Target, a putative redox protein from Bacteroidota (possibly one domain of it): MKEVTAKIGKDKYRTVFNDGTHQIIGDEPLPYGSDQGPDPYSFLLMALGGCVTMTVRMYADRKQWDLDSIEVSLSQERIHSKDCADCSSEDGFVHIIKKNVKLSGNLSEEQRSRLMEIVDKCPVHKTLQNEIKIETVAL

Starting binder, an 83-residue minibinder: GKLQRIRANFFRALQRIDRRALARSAGAPADREADQQDLGLMRQALGQLEQELDLVPEGDYEADDKAYEIYVEVWFNLASTKV

Predicted starting complex, target first:
Amino acid sequence: MKEVTAKIGKDKYRTVFNDGTHQIIGDEPLPYGSDQGPDPYSFLLMALGGCVTMTVRMYADRKQWDLDSIEVSLSQERIHSKDCADCSSEDGFVHIIKKNVKLSGNLSEEQRSRLMEIVDKCPVHKTLQNEIKIETVAL
Amino acid sequence: GKLQRIRANFFRALQRIDRRALARSAGAPADREADQQDLGLMRQALGQLEQELDLVPEGDYEADDKAYEIYVEVWFNLASTKV
Repeated sequence: MKEVTAKIGKDKYRTVFNDGTHQIIGDEPLPYGSDQGPDPYSFLLMALGGCVTMTVRMYADRKQWDLDSIEVSLSQERIHSKDCADCSSEDGFVHIIKKNVKLSGNLSEEQRSRLMEIVDKCPVHKTLQNEIKIETVAL
Repeated sequence: GKLQRIRANFFRALQRIDRRALARSAGAPADREADQQDLGLMRQALGQLEQELDLVPEGDYEADDKAYEIYVEVWFNLASTKV
């Protein structure tokens, strides 16, 4: 079971995240927040980027391919479902996340092509594209 | 098939760990032996997936995809499991 806490007091909008061993600070940019850390959508993109880069690193290492580094730039936009030809949503807005990938290392063209396929194999990618049920309990 | 059975065995062990964690938060005593046994089963499943990946013929990317997707899912869940 994965558990994290997020706690915010009256100090707008500094939020303290804890995963049991690590503490991270979130916020909102000026002028609405205090710019003490990434905002919630930035954390979503960072979670996906971490999963992608780790998944590709693991694959390359298992194959003993000479991947020096992978860099993924992630962006997000919202479009209405009727403006998205390949979306199955019937109503509302769809989030489009774009991953721009840079691979560095002594890699053949075939190896680079294969690593680009592996980019989409990370579990967080699968989780975001499948049904997520979110339940709320008052304590 | 075999990959799905390995995946199922892994997640059943993880589910038992999660159920004991919930029981502990409700006041039940810890059962460290059971947690270690289930961690052992989860590690065994990862090892079986490594063996399946080793058996994939070079260049068979369809088979490689199927095995690797389950492997990384299992790997991340094992790596983040705390007891």

The site is largely helical. The target's Met54, Thr55, Met58, Tyr59, Ile118 and Pro123 offer a mostly nonpolar surface, accompanied by the basic Arg62, Lys63, Arg114, Lys121 and Lys126. The binder meets it mainly with helix 3, while helix 2 lies against the target's Arg62. All structures and binding effects described here come from computation rather than measurement. Swaps always refer to the binder, and each mutant is compared with the current lead, initially the starting design.

## Mutant 1

The predicted outcome of Tyr61Trp + Glu73Met + Phe76Val for target engagement is a large loss. No reliable pose emerges. In the lead, Tyr61 hydrogen-bonds to the target's Glu110 and packs on its Arg114, Phe76 covers its Met54 and Pro123, and Glu73 only grazes that proline. Enlarging one ring and removing another may spoil the fit at both ends of helix 3.

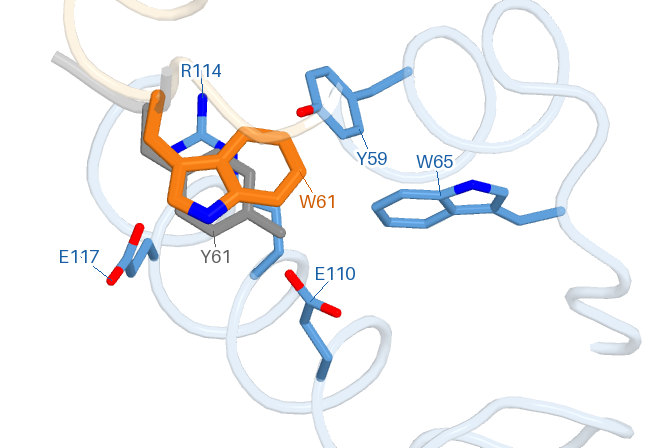
Tyr61Trp near the target's Glu110 and Arg114, with the old side chain gray, the new one orange and target residues blue. Each close-up shows one of several predicted models, with close polar atoms joined by dashes; the text goes by what most predictions agree on, which may be fewer bonds.

## Mutant 2

Predicted affinity for Asp18Tyr + Leu22Asp + Asp64Leu goes down. Position 18 keeps its contacts with the target's Met1, and position 22 stays uninvolved. Leucine at 64, however, cannot reproduce aspartate's hydrogen bond to the target's Tyr59 or salt bridge to its Arg114, a plausible cause. The binder's Tyr61 also loses its hydrogen bond.

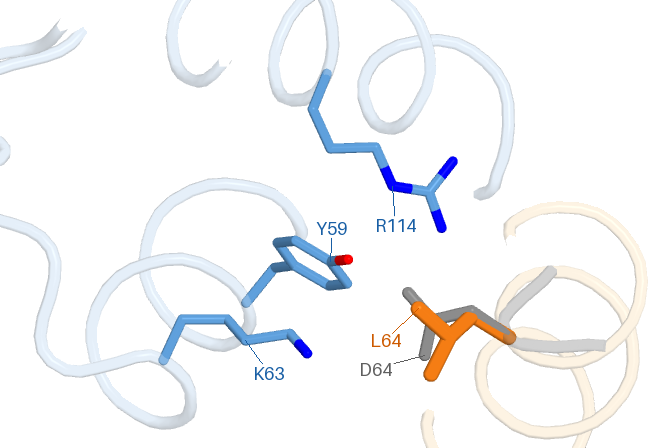
Asp64Leu beside the target's Tyr59, Lys63 and Arg114.

## Mutant 3

Introduced into the binder, Glu50Pro + Leu53His + Tyr68Phe compromises the modelled affinity. The pose becomes uncertain. Positions 50 and 53 originally meet the target's Arg62, while Tyr68 hydrogen-bonds to the backbone at its Thr55 and Tyr59. Proline may distort helix 2, though the three effects cannot be separated.

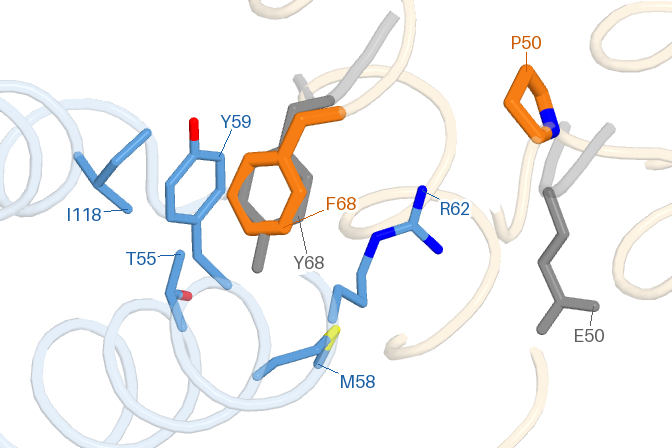
Tyr68Phe and Glu50Pro with the target's Thr55, Tyr59 and Arg62.

## Mutant 4

For Glu50Met + Glu69Gln + Lys82Glu, the computed outcome is essentially no change. Met50 preserves the backbone hydrogen bond to the target's Arg62. Gln69 gives up salt bridges to the target's Lys121 and Lys126, and Glu82 drops a hydrogen bond to the backbone of its Asp19, suggesting these contacts contribute little.

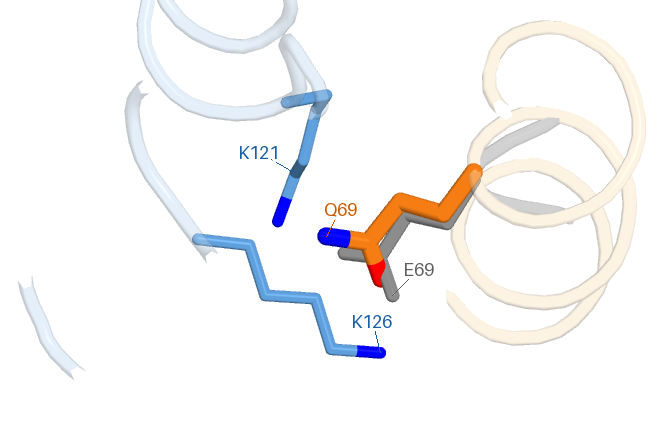
Glu69Gln near the target's Lys121 and Lys126.

## Mutant 5

Predicted affinity for Ser25Lys + Lys82Gln stays about the same. Lys25, in helix 1, gains a salt bridge to the target's Glu3, while position 82 again releases its Asp19. The effects may cancel, or both may be small.

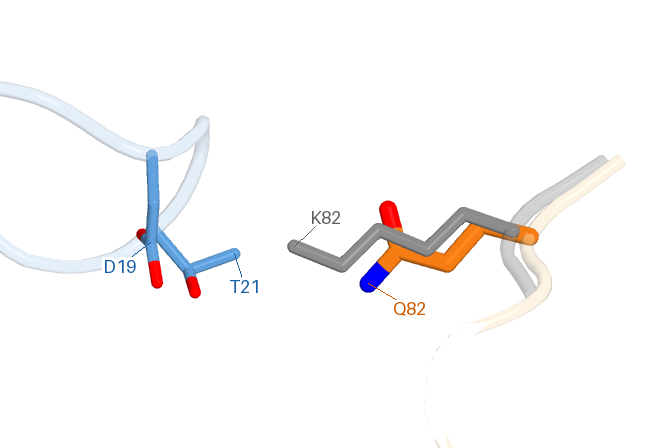
Lys82Gln near the target's Asp19 and Thr21.

## Mutant 6

Arg12Ser + Lys66Glu + Ser80Lys gives an improved predicted affinity and becomes the current lead. The contacts do not explain why. Positions 12 and 66 have no lasting partner before or after, Lys80 only brushes the target's Lys2, and the binder's Asp65 moves near a like charge, the target's Glu117. A less positive binder might suit this basic site.

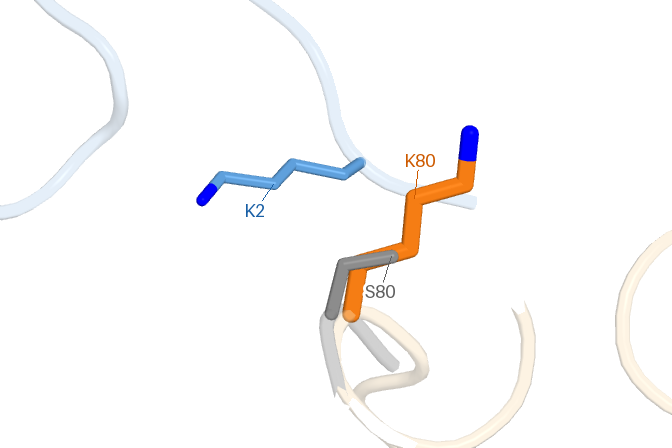
Ser80Lys beside the target's Lys2.

## Mutant 7

The modelled outcome of Glu50Tyr + Leu53Val is a large loss, with no dependable pose. Both original residues pack against the target's Arg62. Valine is shorter and less favorable in a helix than leucine, so it may support the arginine poorly; the bulky tyrosine could also interfere.

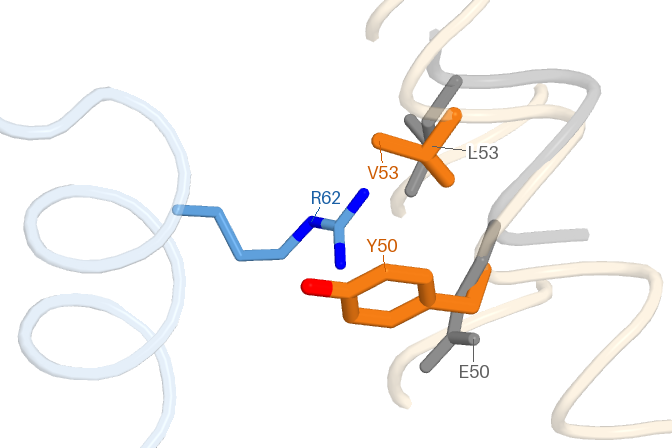
Glu50Tyr and Leu53Val around the target's Arg62.

## Mutant 8

Predicted affinity for Asp64Gln + Val72Ala falls sharply. Gln64 hydrogen-bonds to the target's Tyr59 and Lys63 but lacks the charge for a salt bridge to its Arg114. Ala72 still reaches the target's Pro123 but leaves its Thr55. Either deficit could outweigh the new contacts made by the binder's Glu58 and Phe76.

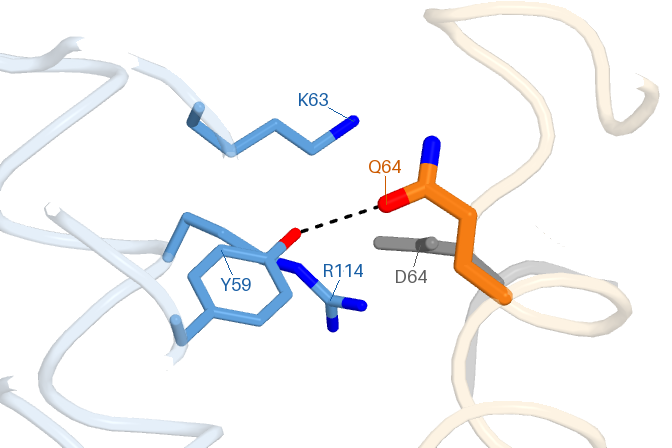
Asp64Gln among the target's Tyr59, Lys63 and Arg114.

## Mutant 9

With Tyr61Glu + Asp65Trp + Trp75Gly, computed affinity is severely compromised. The binder cannot be placed with confidence. The swaps remove a ring from the target's Arg114, an acid bridging its Arg114 and Lys121, and a ring covering its Met58. Glycine also tends to destabilize helices.

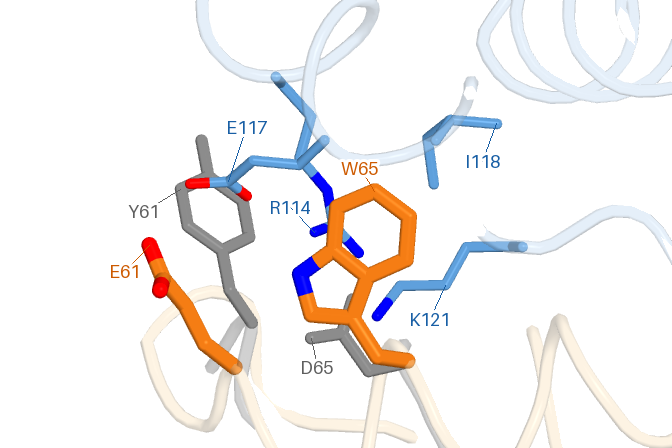
Asp65Trp and Tyr61Glu, laid onto the earlier design's pose, near the target's Arg114 and Lys121.

## Mutant 10

The predicted outcome of Leu53Lys + Tyr61Phe is a large loss, and the pose is unresolved. Lysine puts a positive charge where leucine packed on the target's Arg62, inviting repulsion. Phenylalanine retains the ring that lay on the target's Arg114, but the missing hydroxyl may matter too.

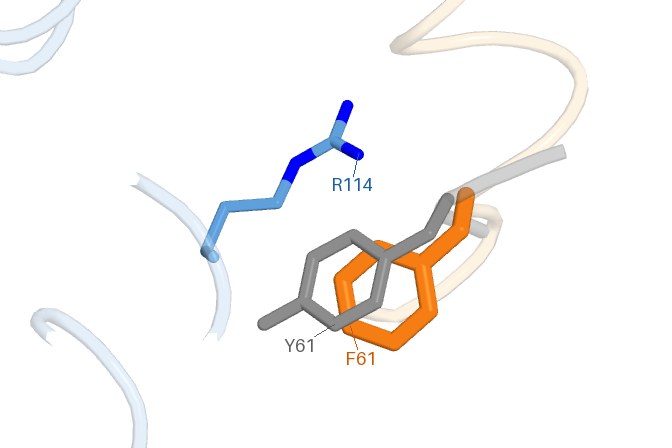
Tyr61Phe beside the target's Arg114.

## Mutant 11

Predicted affinity for Asp64Glu + Glu73Leu goes up, making this the current lead. Glutamate keeps aspartate's contacts with the target's Tyr59 and Arg114 and, being one methylene longer, also forms a salt bridge with its Lys63. Leu73 packs on the target's Pro123, which Glu73 scarcely reached. Both swaps suit their surroundings, and neither can take sole credit.

Elsewhere, the binder's Glu58 pairs with the target's Lys63, its Phe76 reaches the target's Met58, and its Asp65 leaves the target's Glu117. These shifts also occur in mutant 8, so they seem insufficient alone.

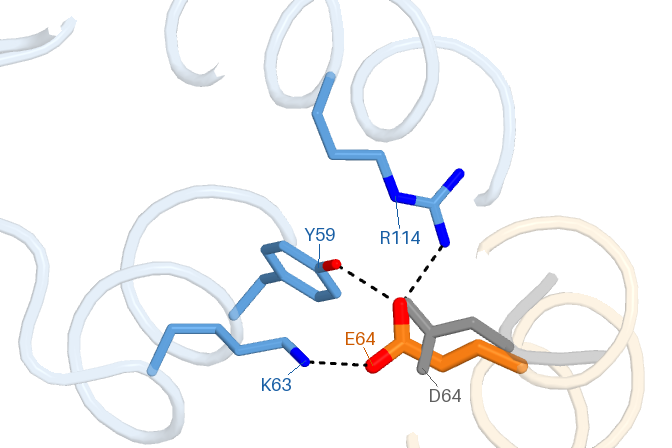
Asp64Glu with the target's Tyr59, Lys63 and Arg114.

## Mutant 12

Introducing Asp54Trp + Tyr61His + Glu64Leu greatly reduces the modelled affinity. No convincing pose remains. Removing the two acids forfeits salt bridges to the target's Arg62, Lys63 and Arg114, and histidine may be too short to reach its Glu110 as tyrosine does.

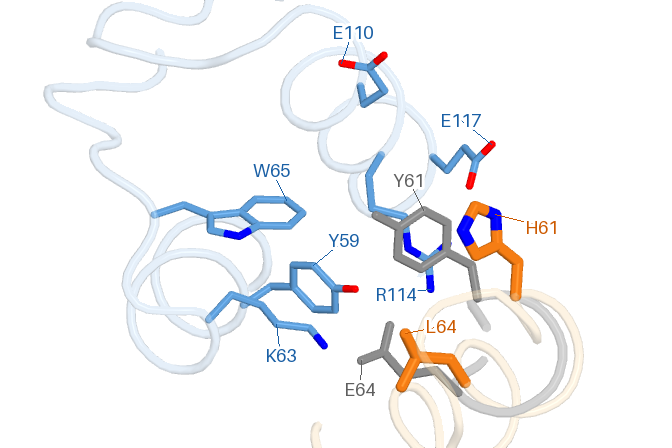
Tyr61His and Glu64Leu near the target's Tyr59, Lys63, Glu110 and Arg114.

## Mutant 13

For Tyr61Thr + Asp65Tyr + Lys82Gln, the computed outcome is a large loss. Tyr65 packs broadly and hydrogen-bonds to the target's Arg114 and Glu117, but replaces two salt bridges. Thr61 loses the target's Glu110 and hardly meets its Arg114, and the binder's Glu58 loses its salt bridge. Gln82 gives up only a glancing contact. Added packing apparently cannot make up for these losses.

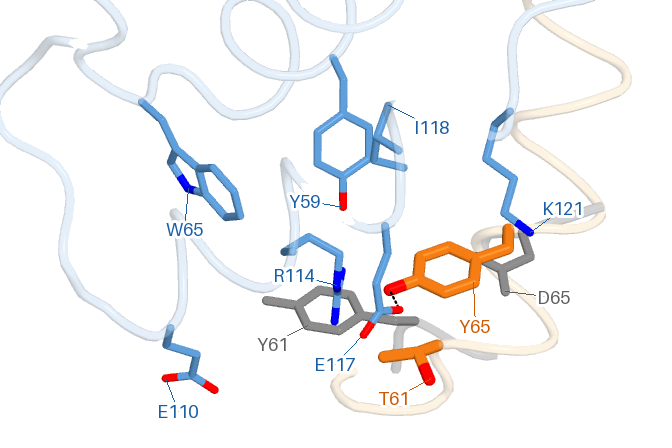
Asp65Tyr and Tyr61Thr near the target's Glu110, Arg114, Glu117 and Lys121.

## Mutant 14

Predicted affinity for Glu50Val + Leu53Phe + Glu69Asp drops steeply, leaving no trustworthy pose. Aspartate shortens the acid paired with the target's Lys121, but mutant 4 tolerates losing that charge altogether. Suspicion therefore falls on the two helix 2 swaps against the target's Arg62.

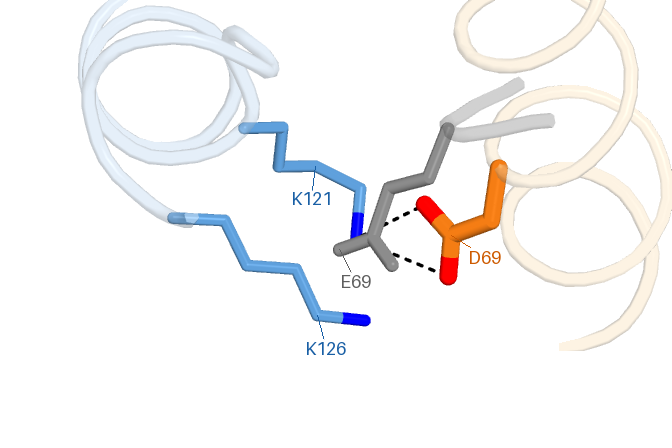
Glu69Asp near the target's Lys121 and Lys126.

## Mutant 15

Ile6Tyr + Glu50Thr + Lys82Gln roughly conserves the predicted affinity. Thr50 loses the backbone hydrogen bond to the target's Arg62, while the binder's Tyr71 now packs on that arginine, perhaps compensating. Neither Tyr6 nor Gln82 holds a contact. Position 50 appears adaptable when Leu53 is retained.

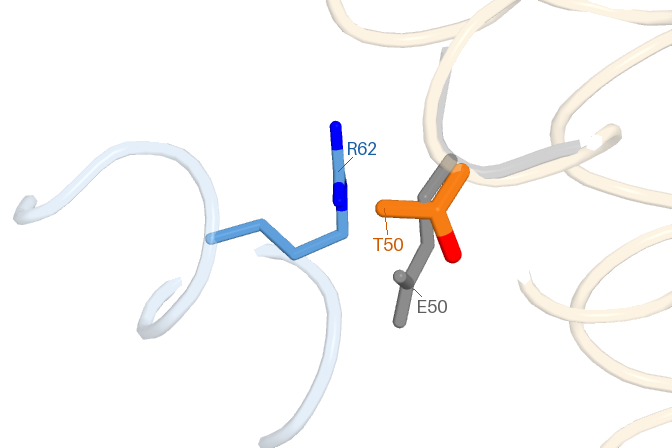
Glu50Thr beside the target's Arg62.

## Mutant 16

Applied to the current lead, Ser25Lys + Lys82Gln again brings little change in modelled engagement. This time Lys25 merely skims the target's Glu3, and position 82 loses a faint contact with its Thr21. Both positions look peripheral.

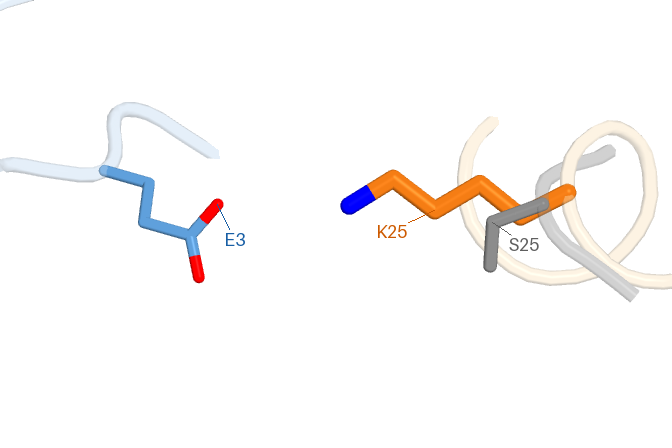
Ser25Lys near the target's Glu3.

## Mutant 17

Predicted affinity for Leu53Gln + Lys80Tyr goes down. Gln53 still packs on the target's Arg62 and even adds a hydrogen bond, while Tyr80 loses a marginal contact with its Lys2. The contacts offer no clear explanation, although every mutant replacing Leu53 has fared worse, suggesting its nonpolar shape matters.

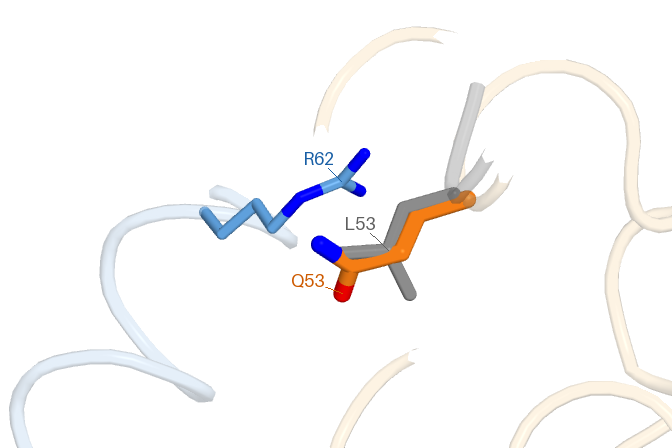
Leu53Gln against the target's Arg62.

## Mutant 18

With Gly1Asn + Tyr68Phe + Glu69Ser, computed affinity is about conserved. Phe68 loses tyrosine's hydrogen bonds but packs on the target's Thr55, Tyr59 and Ile118, so the ring seems to matter more than the hydroxyl. This points to helix 2 as the likelier trouble in mutant 3. Ser69 surrenders the salt bridge to the target's Lys121, and position 1 remains out of contact.

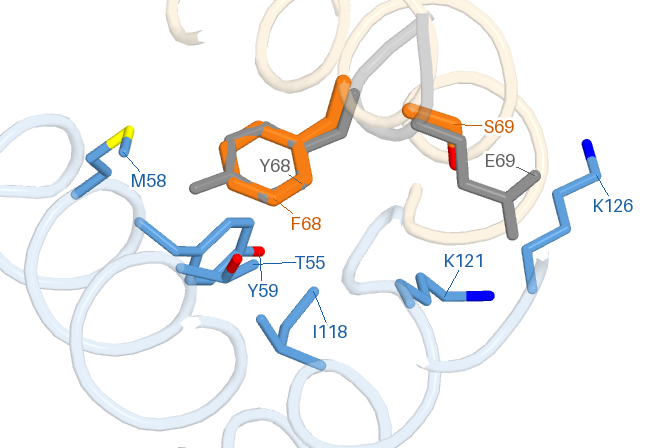
Tyr68Phe and Glu69Ser with the target's Thr55, Tyr59, Ile118 and Lys121.

## The resulting design

The best design overall is mutant 11, carrying Arg12Ser + Asp64Glu + Lys66Glu + Glu73Leu + Ser80Lys. It has a confidently modelled interface and is predicted to bind far better than the starting design.

Final sequence: GKLQRIRANFFSALQRIDRRALARSAGAPADREADQQDLGLMRQALGQLEQELDLVPEGDYEAEDEAYEIYVLVWFNLAKTKV

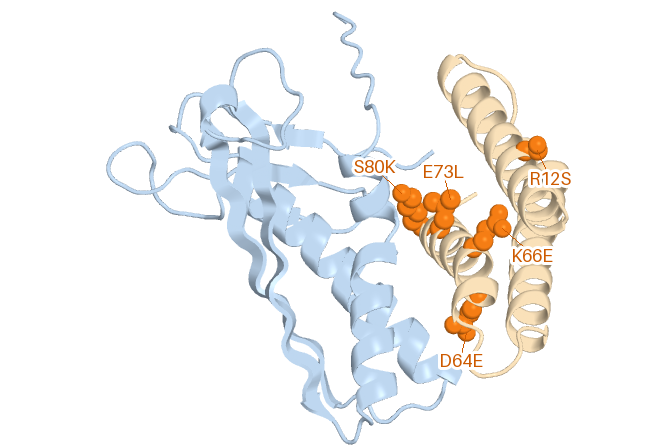
The final complex, with the target pale blue, the binder pale orange and side chains that differ from the start as orange spheres.

## What the target wants

The predictions favor a nonpolar face on helix 3, flanked by acids. The binder needs an aromatic ring at 68, with Val72, Leu73, Trp75 and Phe76 covering the target's Met54, Thr55, Met58 and Pro123. Glutamate at 64 reaches the target's Tyr59, Lys63 and Arg114, while acids at 54, 58 and 65 pair with its Arg62, Lys63, Arg114 and Lys121. The binder's Leu53 and Tyr61, resting on the two target arginines, are best kept: every mutant replacing either is predicted to bind less well, though always alongside other swaps.

The predictions argue against removing the charge at 64 or 65, shrinking the nonpolar side chains at 72, 75 and 76, and placing proline or glycine in the contact helices. Binder positions 25, 69 and 82 tolerate change, as does 50 with methionine or threonine. An extra hydrogen bond or salt bridge does not by itself bring a predicted gain.